# Shaping a minibinder against a Chloroflexota sigma factor

One arginine on the target, an RNA polymerase sigma factor from Chloroflexota, shows two kinds of chemistry at once. It forms a salt bridge with an aspartate of the starting binder while also packing against a methionine.

Target sequence: MGISGDNSNVDRLTHDDEERFIARSQHGDVEAFNHLVLHYQQVVYGVVLRTLGNRDTAEDVTQDAFLAAFKGIRSYRGGTSFRAWLLRVASNMACDHWRRTQRRPAESLDTLIEDDEPHTPSLLNSLIITGVEGNPEEMLLSRELQELIQQGLETLPLEQRVAVVLCDIEGLSYEEIAETTETTPGTVRSRISRGRRRMRNYLIAHQELLPRNYRLHKE

Starting binder: ESELIRELRAEARRVAGLSSKEKMEFLEKLFRDLFSDNDKTEQGIQDKEDIMGIIALFFIYVLQ

Predicted complex (target, then binder):
Amino acid sequence: MGISGDNSNVDRLTHDDEERFIARSQHGDVEAFNHLVLHYQQVVYGVVLRTLGNRDTAEDVTQDAFLAAFKGIRSYRGGTSFRAWLLRVASNMACDHWRRTQRRPAESLDTLIEDDEPHTPSLLNSLIITGVEGNPEEMLLSRELQELIQQGLETLPLEQRVAVVLCDIEGLSYEEIAETTETTPGTVRSRISRGRRRMRNYLIAHQELLPRNYRLHKE
Amino acid sequence: ESELIRELRAEARRVAGLSSKEKMEFLEKLFRDLFSDNDKTEQGIQDKEDIMGIIALFFIYVLQ
């Protein structure tokens, strides 16, 4: 059952519509491609964000990924899902960006506290504005947990990070990830296992960064 | 997949439709299980890895 809100945009693109927009895009139809962007923008942004860890950079790289996808869509031949093909383009661009910026990885790119607010520092104002619609405590907890998960992802070697993001965040099958990352399902399984193990070790080592409800408490 | 993981996935799907309090309590349980060191067998290690994946999925799709 779909959500009956006024904006059920996620379900507007049927499989048949998608194939038509792909074919039109392969002939240079920008309007057709914009429908694909609307449908996939959140998915692509999610992969890029979790790979890179910076919202402003992820927005820029996501836009670049869609531009690259439009230029390369003529090479999409079917056989694999368009979603997997698109995420291959996006993950490759995110990985390329990561490699270019790794000269001072931990401190210069991901400054300790400032990267969470790349633009206007309005965390308190945002909570006040959105407090009318949601639970402020739940929103703050969710943000802290998201940041800790992201910090853990950044400790992973790039190939493990991408595999975990595609699997555990975007829900791709091992076969789809293998196609996306140009390897075997067995290699994908190993990357995911090792990545998850490193994530767990990171969270264990940094339990004090978890909200009190999520760790062994003091009462 | 072990029965523990199957049960956790089934519970995650059920809790996704419940109150915020119930979602937070389930997430707290997932972290407690993730941090547990009570089973060092290969299956126990695999279960912790799978719990890590469940946390990521539940957190991204359910708490947003």

That arginine is Arg196. The binder has 64 residues, so any higher number belongs to the target, and it meets the site mainly through its second and third helices. Each candidate adds one mutation to the template, meaning the best design so far. All structures and binding effects here come from computation, not experiment.

## Candidate 1: A56I

The binder's Ala56, in helix 3, only grazes Asp168 and Ile169. Computed against the template, A56I is strongly positive for binding. Isoleucine packs against both residues and reaches Met199, while the binder's Met52 gains contact with Arg200. The larger hydrophobic side chain probably fills space that alanine leaves empty. A56I joins the template.

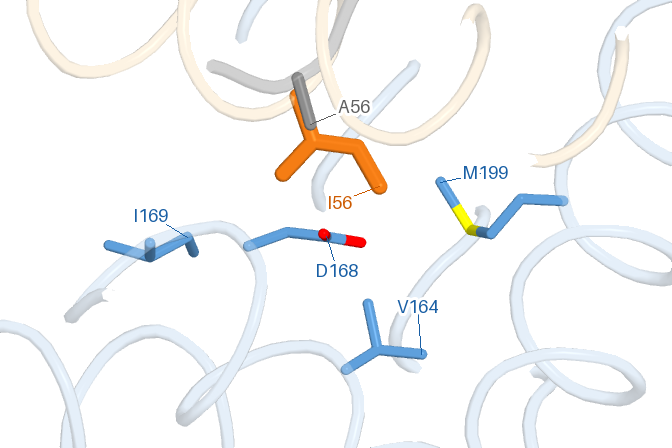
A56I, with the old side chain in gray, the new one in orange, and target Val164, Asp168, Ile169 and Met199 in blue. Each close-up shows one of several predicted models, with close polar atoms joined by dashes; the text counts only contacts that most of the models share.

## Candidate 2: E49D

In helix 3, the binder's Glu49 hydrogen-bonds to Ser193, rests against it and Arg196, and forms a salt bridge with Arg197. The E49D variant's predicted binding underperforms the template, so glutamate stays. Aspartate keeps both polar interactions but loses the packing on Ser193, and the binder's Ser36 loses a backbone hydrogen bond to Arg200. With charge conserved, shorter reach is the likely cost.

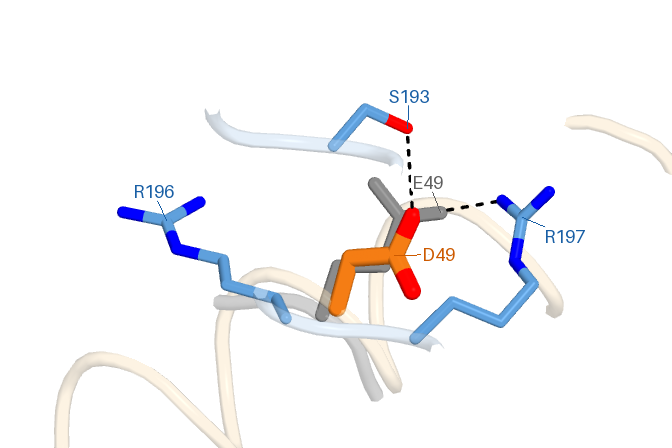
E49D beside target Ser193, Arg196 and Arg197.

## Candidate 3: I56R

The binder's Ile56 sits against Asp168, Ile169 and Met199. I56R is predicted to weaken binding greatly and is set aside. No reliable bound structure emerges. Although Asp168 offers an opposite charge, this spot probably cannot house a long, charged side chain.

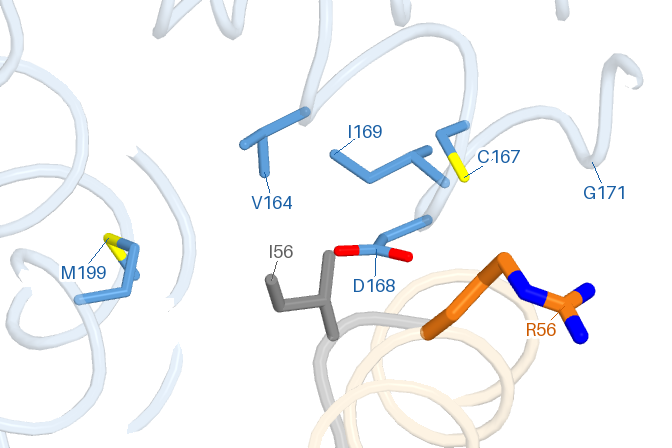
I56R among target residues including Asp168, Ile169 and Met199.

## Candidate 4: S20H

The binder's Ser20, in helix 2, touches Glu138 and hydrogen-bonds to it. The computed effect of S20H on binding is flat, and the template stands. Histidine keeps the contact without the hydrogen bond, which suggests that the bond contributes little.

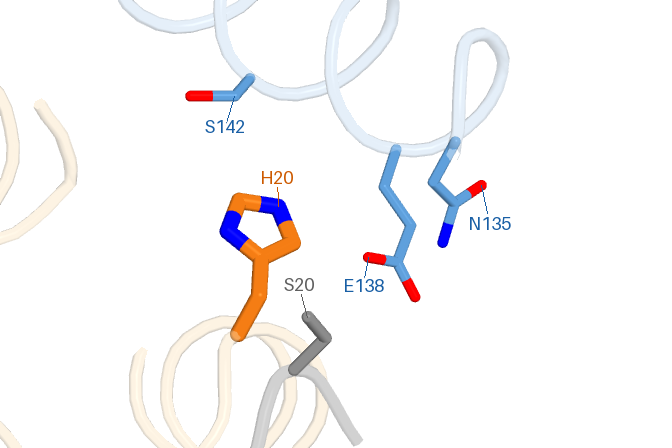
S20H near target Asn135, Glu138 and Ser142.

## Candidate 5: M52W

From helix 3, the binder's Met52 nestles among Arg196, Met199, Arg200 and Leu203. The M52W variant's predicted binding falls far below the template's, so methionine stays. The variant cannot be placed on the target with confidence. A rigid double ring is probably too bulky for a space that suits a slender, flexible chain.

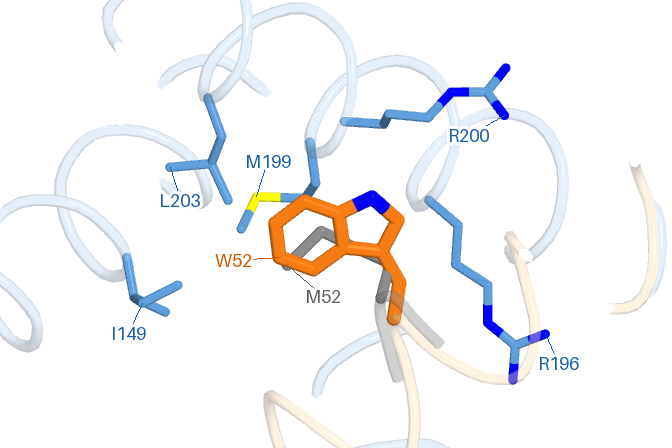
M52W with target Ile149, Arg196, Met199, Arg200 and Leu203.

## Candidate 6: E28Q

In the template, Glu28 of binder helix 2 contacts Asn213 and Tyr214, with a hydrogen bond to the former. E28Q leaves predicted binding about the same and is not kept. Glutamine retains only Tyr214, and the binder's Ser20 loses its hydrogen bond to Glu138. Neither the negative charge nor the link to Asn213 seems essential.

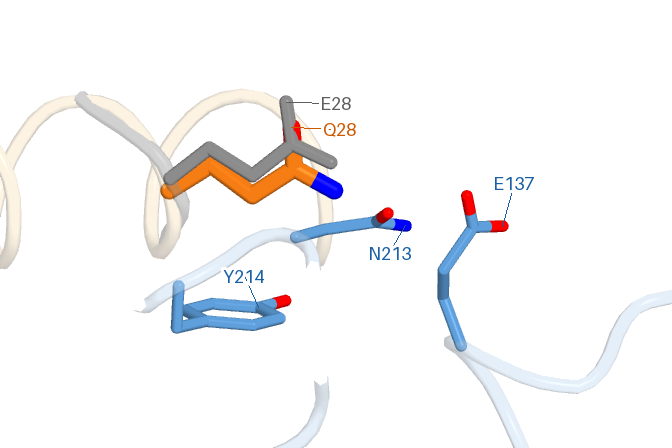
E28Q near target Glu137, Asn213 and Tyr214.

## Candidate 7: M24E

The binder's Met24, also in helix 2, leans on Glu138 and Leu141 and has a backbone hydrogen bond with Tyr214. Modelled against the template, M24E is neutral for binding, and methionine remains. Glutamate trades those interactions for packing against Tyr214. The contacts do not explain why this exchange costs so little.

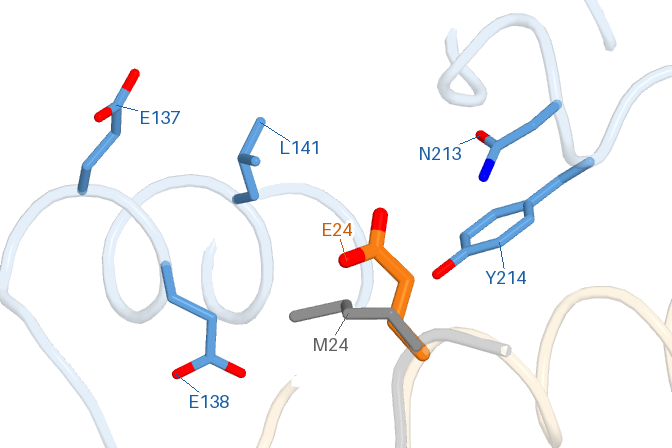
M24E with target residues including Glu138, Leu141 and Tyr214.

## Candidate 8: E28D

This mutation shortens the binder's Glu28, the partner of Asn213 and Tyr214. The E28D variant underperforms the template in predicted binding and is dropped. Aspartate touches only Tyr214, but so does the tolerated glutamine, so losing Asn213 cannot be the whole explanation. Aspartate's shorter chain or lower helix propensity may be responsible.

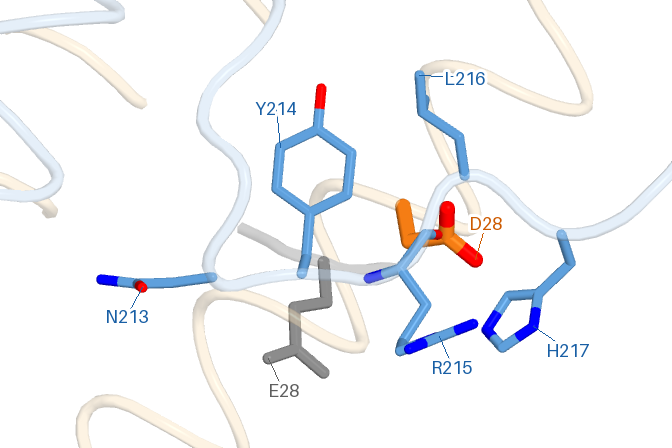
E28D alongside target residues Asn213 through His217.

## Candidate 9: Q64N

Gln64, in the loop that ends the binder, just brushes Gln146. Q64N is expected to leave binding essentially unchanged and is not adopted. Asparagine makes no steady target contact, while the binder's Phe31 gains one with Leu203. The chain's tip probably has little to lose.

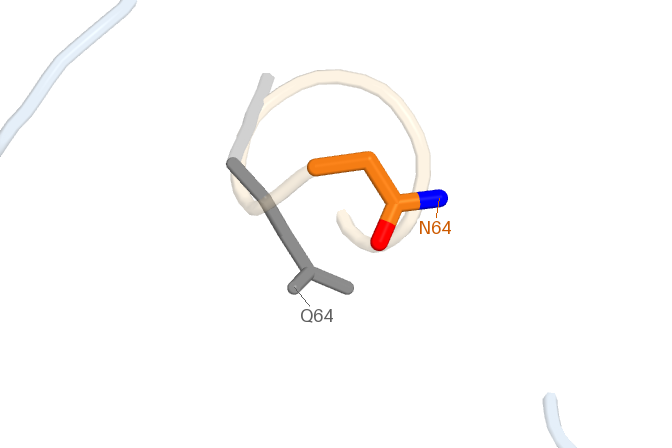
Q64N, with the old binder laid onto the new pose and no target residue close enough to draw.

## Candidate 10: S20Y

Here an aromatic ring replaces the binder's Ser20, which touches and hydrogen-bonds to Glu138. In the computed comparison, S20Y is flat for binding, so serine stays. Tyrosine hydrogen-bonds to the backbone of Glu138 and packs against that residue and Ser142. These contacts may be too exposed to water to add much.

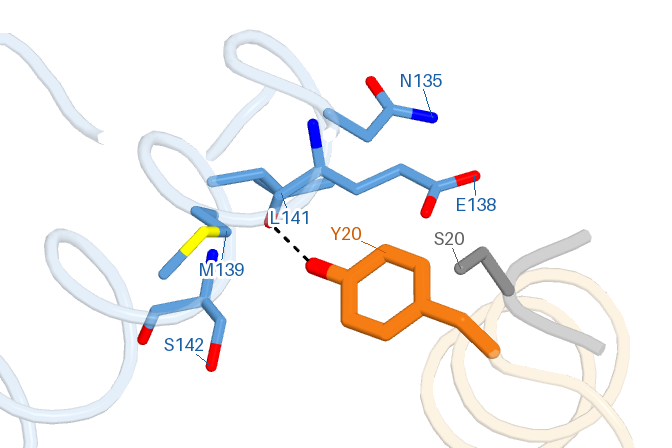
S20Y with target residues including Glu138 and Ser142.

## Candidate 11: F31D

The binder's Phe31, in helix 2, lies against Leu145, Leu210 and Tyr214. The F31D variant's predicted binding trails the template by a wide margin, and it is discarded. It yields no dependable bound arrangement. The likely penalty is twofold: the ring's packing disappears, and a charge lands among hydrophobic neighbors that cannot replace the water around it.

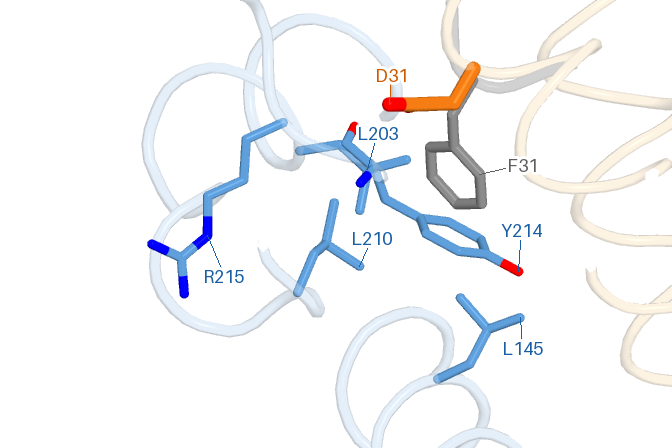
The F31D variant laid onto the earlier design's pose, with target Leu145, Leu203, Leu210, Tyr214 and Arg215.

## Candidate 12: L57N

In helix 3, the binder's Leu57 makes only glancing contact with Asp168 and Ile169. L57N is predicted to strengthen binding. Asparagine hydrogen-bonds to the backbone of Asp168. Elsewhere in the binder, Phe31 gains packing on Leu203 and Ser20 loses packing on Glu138. A short amide that reaches the target's backbone probably offers more than a loosely engaged leucine. The template now carries A56I and L57N.

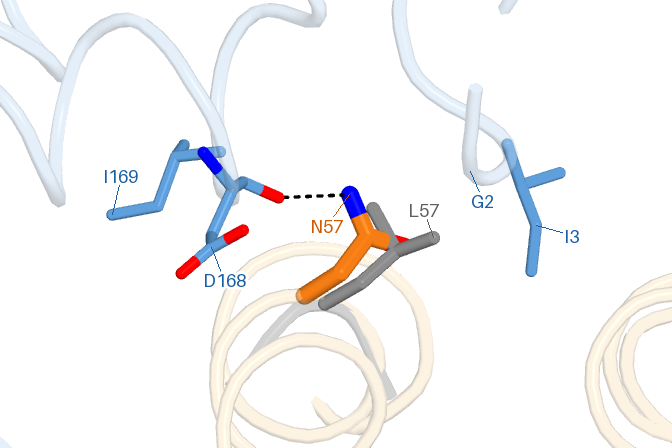
L57N with the target's Gly2, Ile3, Asp168 and Ile169.

## Candidate 13: M52R

The binder's Met52 still contacts Arg196, Met199, Arg200 and Leu203. Computed against the new template, M52R is strongly negative for binding and is rejected. There is no trustworthy complex to inspect, but the mutation would plausibly bury a positive charge between two target arginines. Like tryptophan, arginine may also be too large.

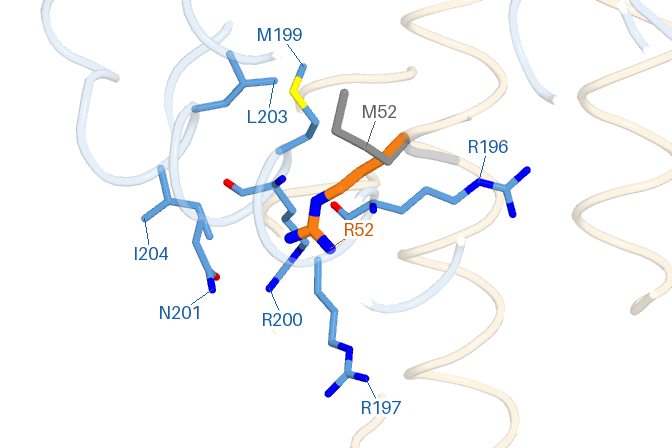
The M52R variant laid onto the earlier design's pose, with target residues including Arg196, Met199, Arg200 and Leu203.

## Candidate 14: Q64N

In this template, the binder's terminal Gln64 lightly touches Gln146. The Q64N variant's predicted binding parallels the template, which stays as it is. Asparagine now hydrogen-bonds to Ser142 and Gln146, but bonds at a mobile chain end may merely replace bonds to water.

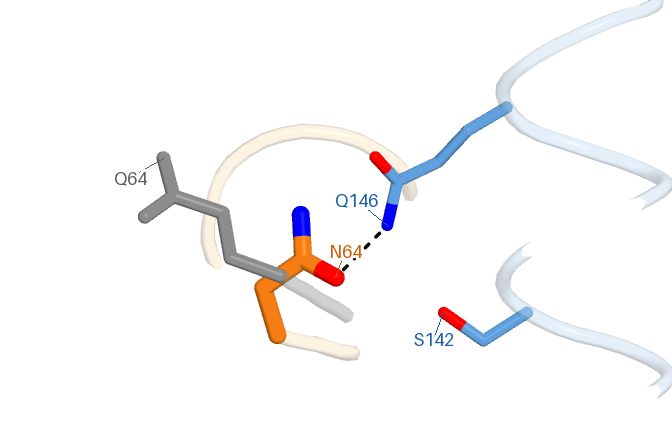
Q64N beside target Ser142 and Gln146.

## Candidate 15: F59I

The binder's Phe59, in helix 3, rests on Leu145, Gln146 and Ile149. F59I strengthens predicted binding. Isoleucine keeps the same partners, and the differences appear elsewhere in the binder: Ile56 and Ile60 reach Ile149, and Leu63 reaches Ser142. Meanwhile its Phe31 loses Leu203, and its Ser36 loses the backbone hydrogen bond to Arg200. The smaller side chain may let helix 3 settle closer to the target. F59I is carried forward with A56I and L57N.

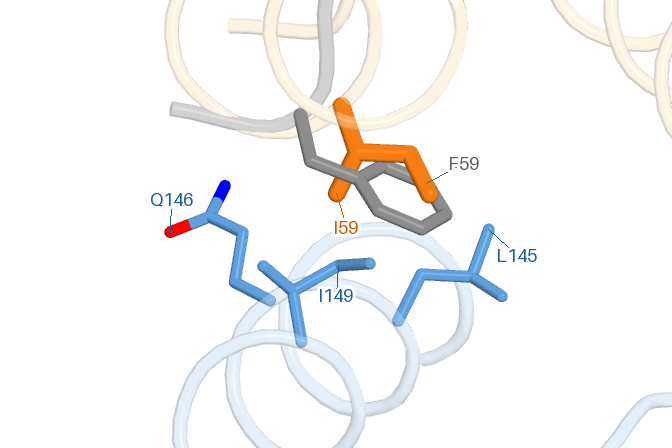
F59I against target Leu145, Gln146 and Ile149.

## Candidate 16: Q64N

The binder's Gln64 now packs against Gln146. Computed in this setting, Q64N is neutral for binding, and glutamine is retained. Asparagine swaps the packing for a hydrogen bond to the same residue, apparently an even trade.

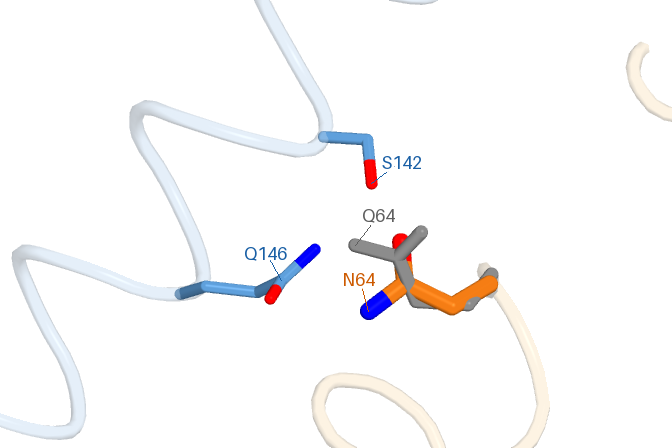
Q64N with target Ser142 and Gln146.

## Candidate 17: S20N

Back in helix 2, the binder's Ser20 now only skims Glu138. The S20N variant roughly matches the template in predicted binding and is not kept. Asparagine hydrogen-bonds to Glu138, while the binder's Tyr61 loses its packing on Ile169 and its hydrogen bond to Glu170. These changes might cancel, though the histidine and tyrosine variants suggest that position 20 simply matters little.

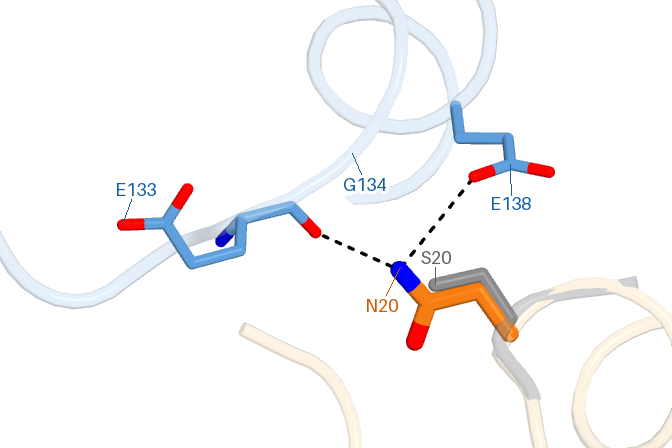
S20N near target Glu133, Gly134 and Glu138.

## Candidate 18: F35W

At the end of helix 2, the binder's Phe35 contacts Leu203, Ile204, Leu210, Arg215 and Leu216. F35W is predicted to leave binding about where it is, so phenylalanine stays. Tryptophan gives up Leu210, keeps the others and hydrogen-bonds to the backbone of Tyr214. The binder's Ile59 gains a backbone hydrogen bond with Gln146, and its Lys48 loses contact with Arg200. This patch seems roomy enough for either aromatic side chain.

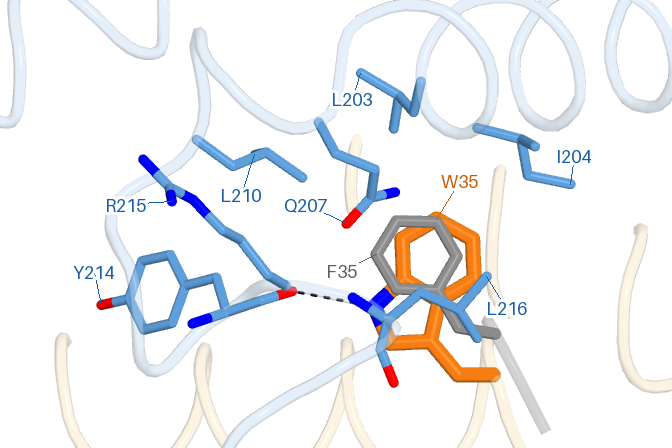
F35W among target residues including Leu203, Ile204, Leu210 and Tyr214.

## The resulting design

The best design carries A56I, L57N and F59I, and its predicted binding is far better than that of the starting binder. Its interface is modelled with confidence.

Final binder: ESELIRELRAEARRVAGLSSKEKMEFLEKLFRDLFSDNDKTEQGIQDKEDIMGIIINFIIYVLQ

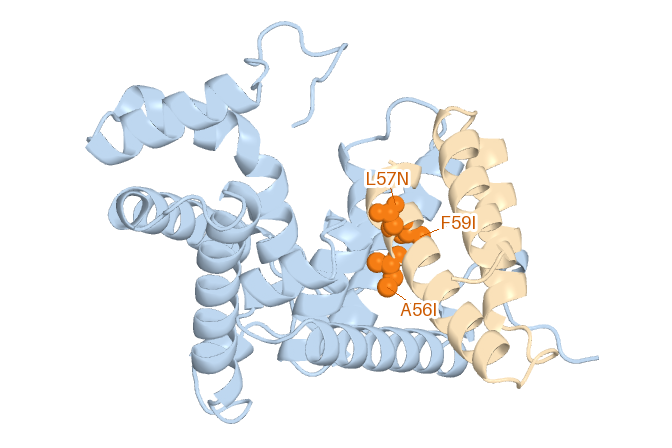
The whole final complex, with the target in pale blue, the binder in pale orange and the side chains that differ from the start as orange spheres.

## What this target wants from a binder

The predictions favor medium-sized hydrophobic side chains along binder helix 3: methionine at 52 against Met199 and Leu203, isoleucine at 56 against Ile149, Ile169 and Met199, and isoleucine at 59 against Leu145 and Ile149. On binder helix 2, they favor keeping Phe31 against Leu210 and Tyr214, and accept phenylalanine or tryptophan at 35.

Around this core, the favored polar residues appear to depend on reach. Binder position 57 suits asparagine, which meets the Asp168 backbone, and position 49 suits glutamate, facing Ser193 and Arg197. Position 28 takes glutamate or glutamine. The mutations tried at binder positions 20, 24 and 64 make little predicted difference, even when they add hydrogen bonds.

The predictions argue against shortening the binder's Glu28 or Glu49 to aspartate. They argue most strongly against charge or excess bulk in the core, as with aspartate at 31, arginine at 52 or 56, and tryptophan at 52.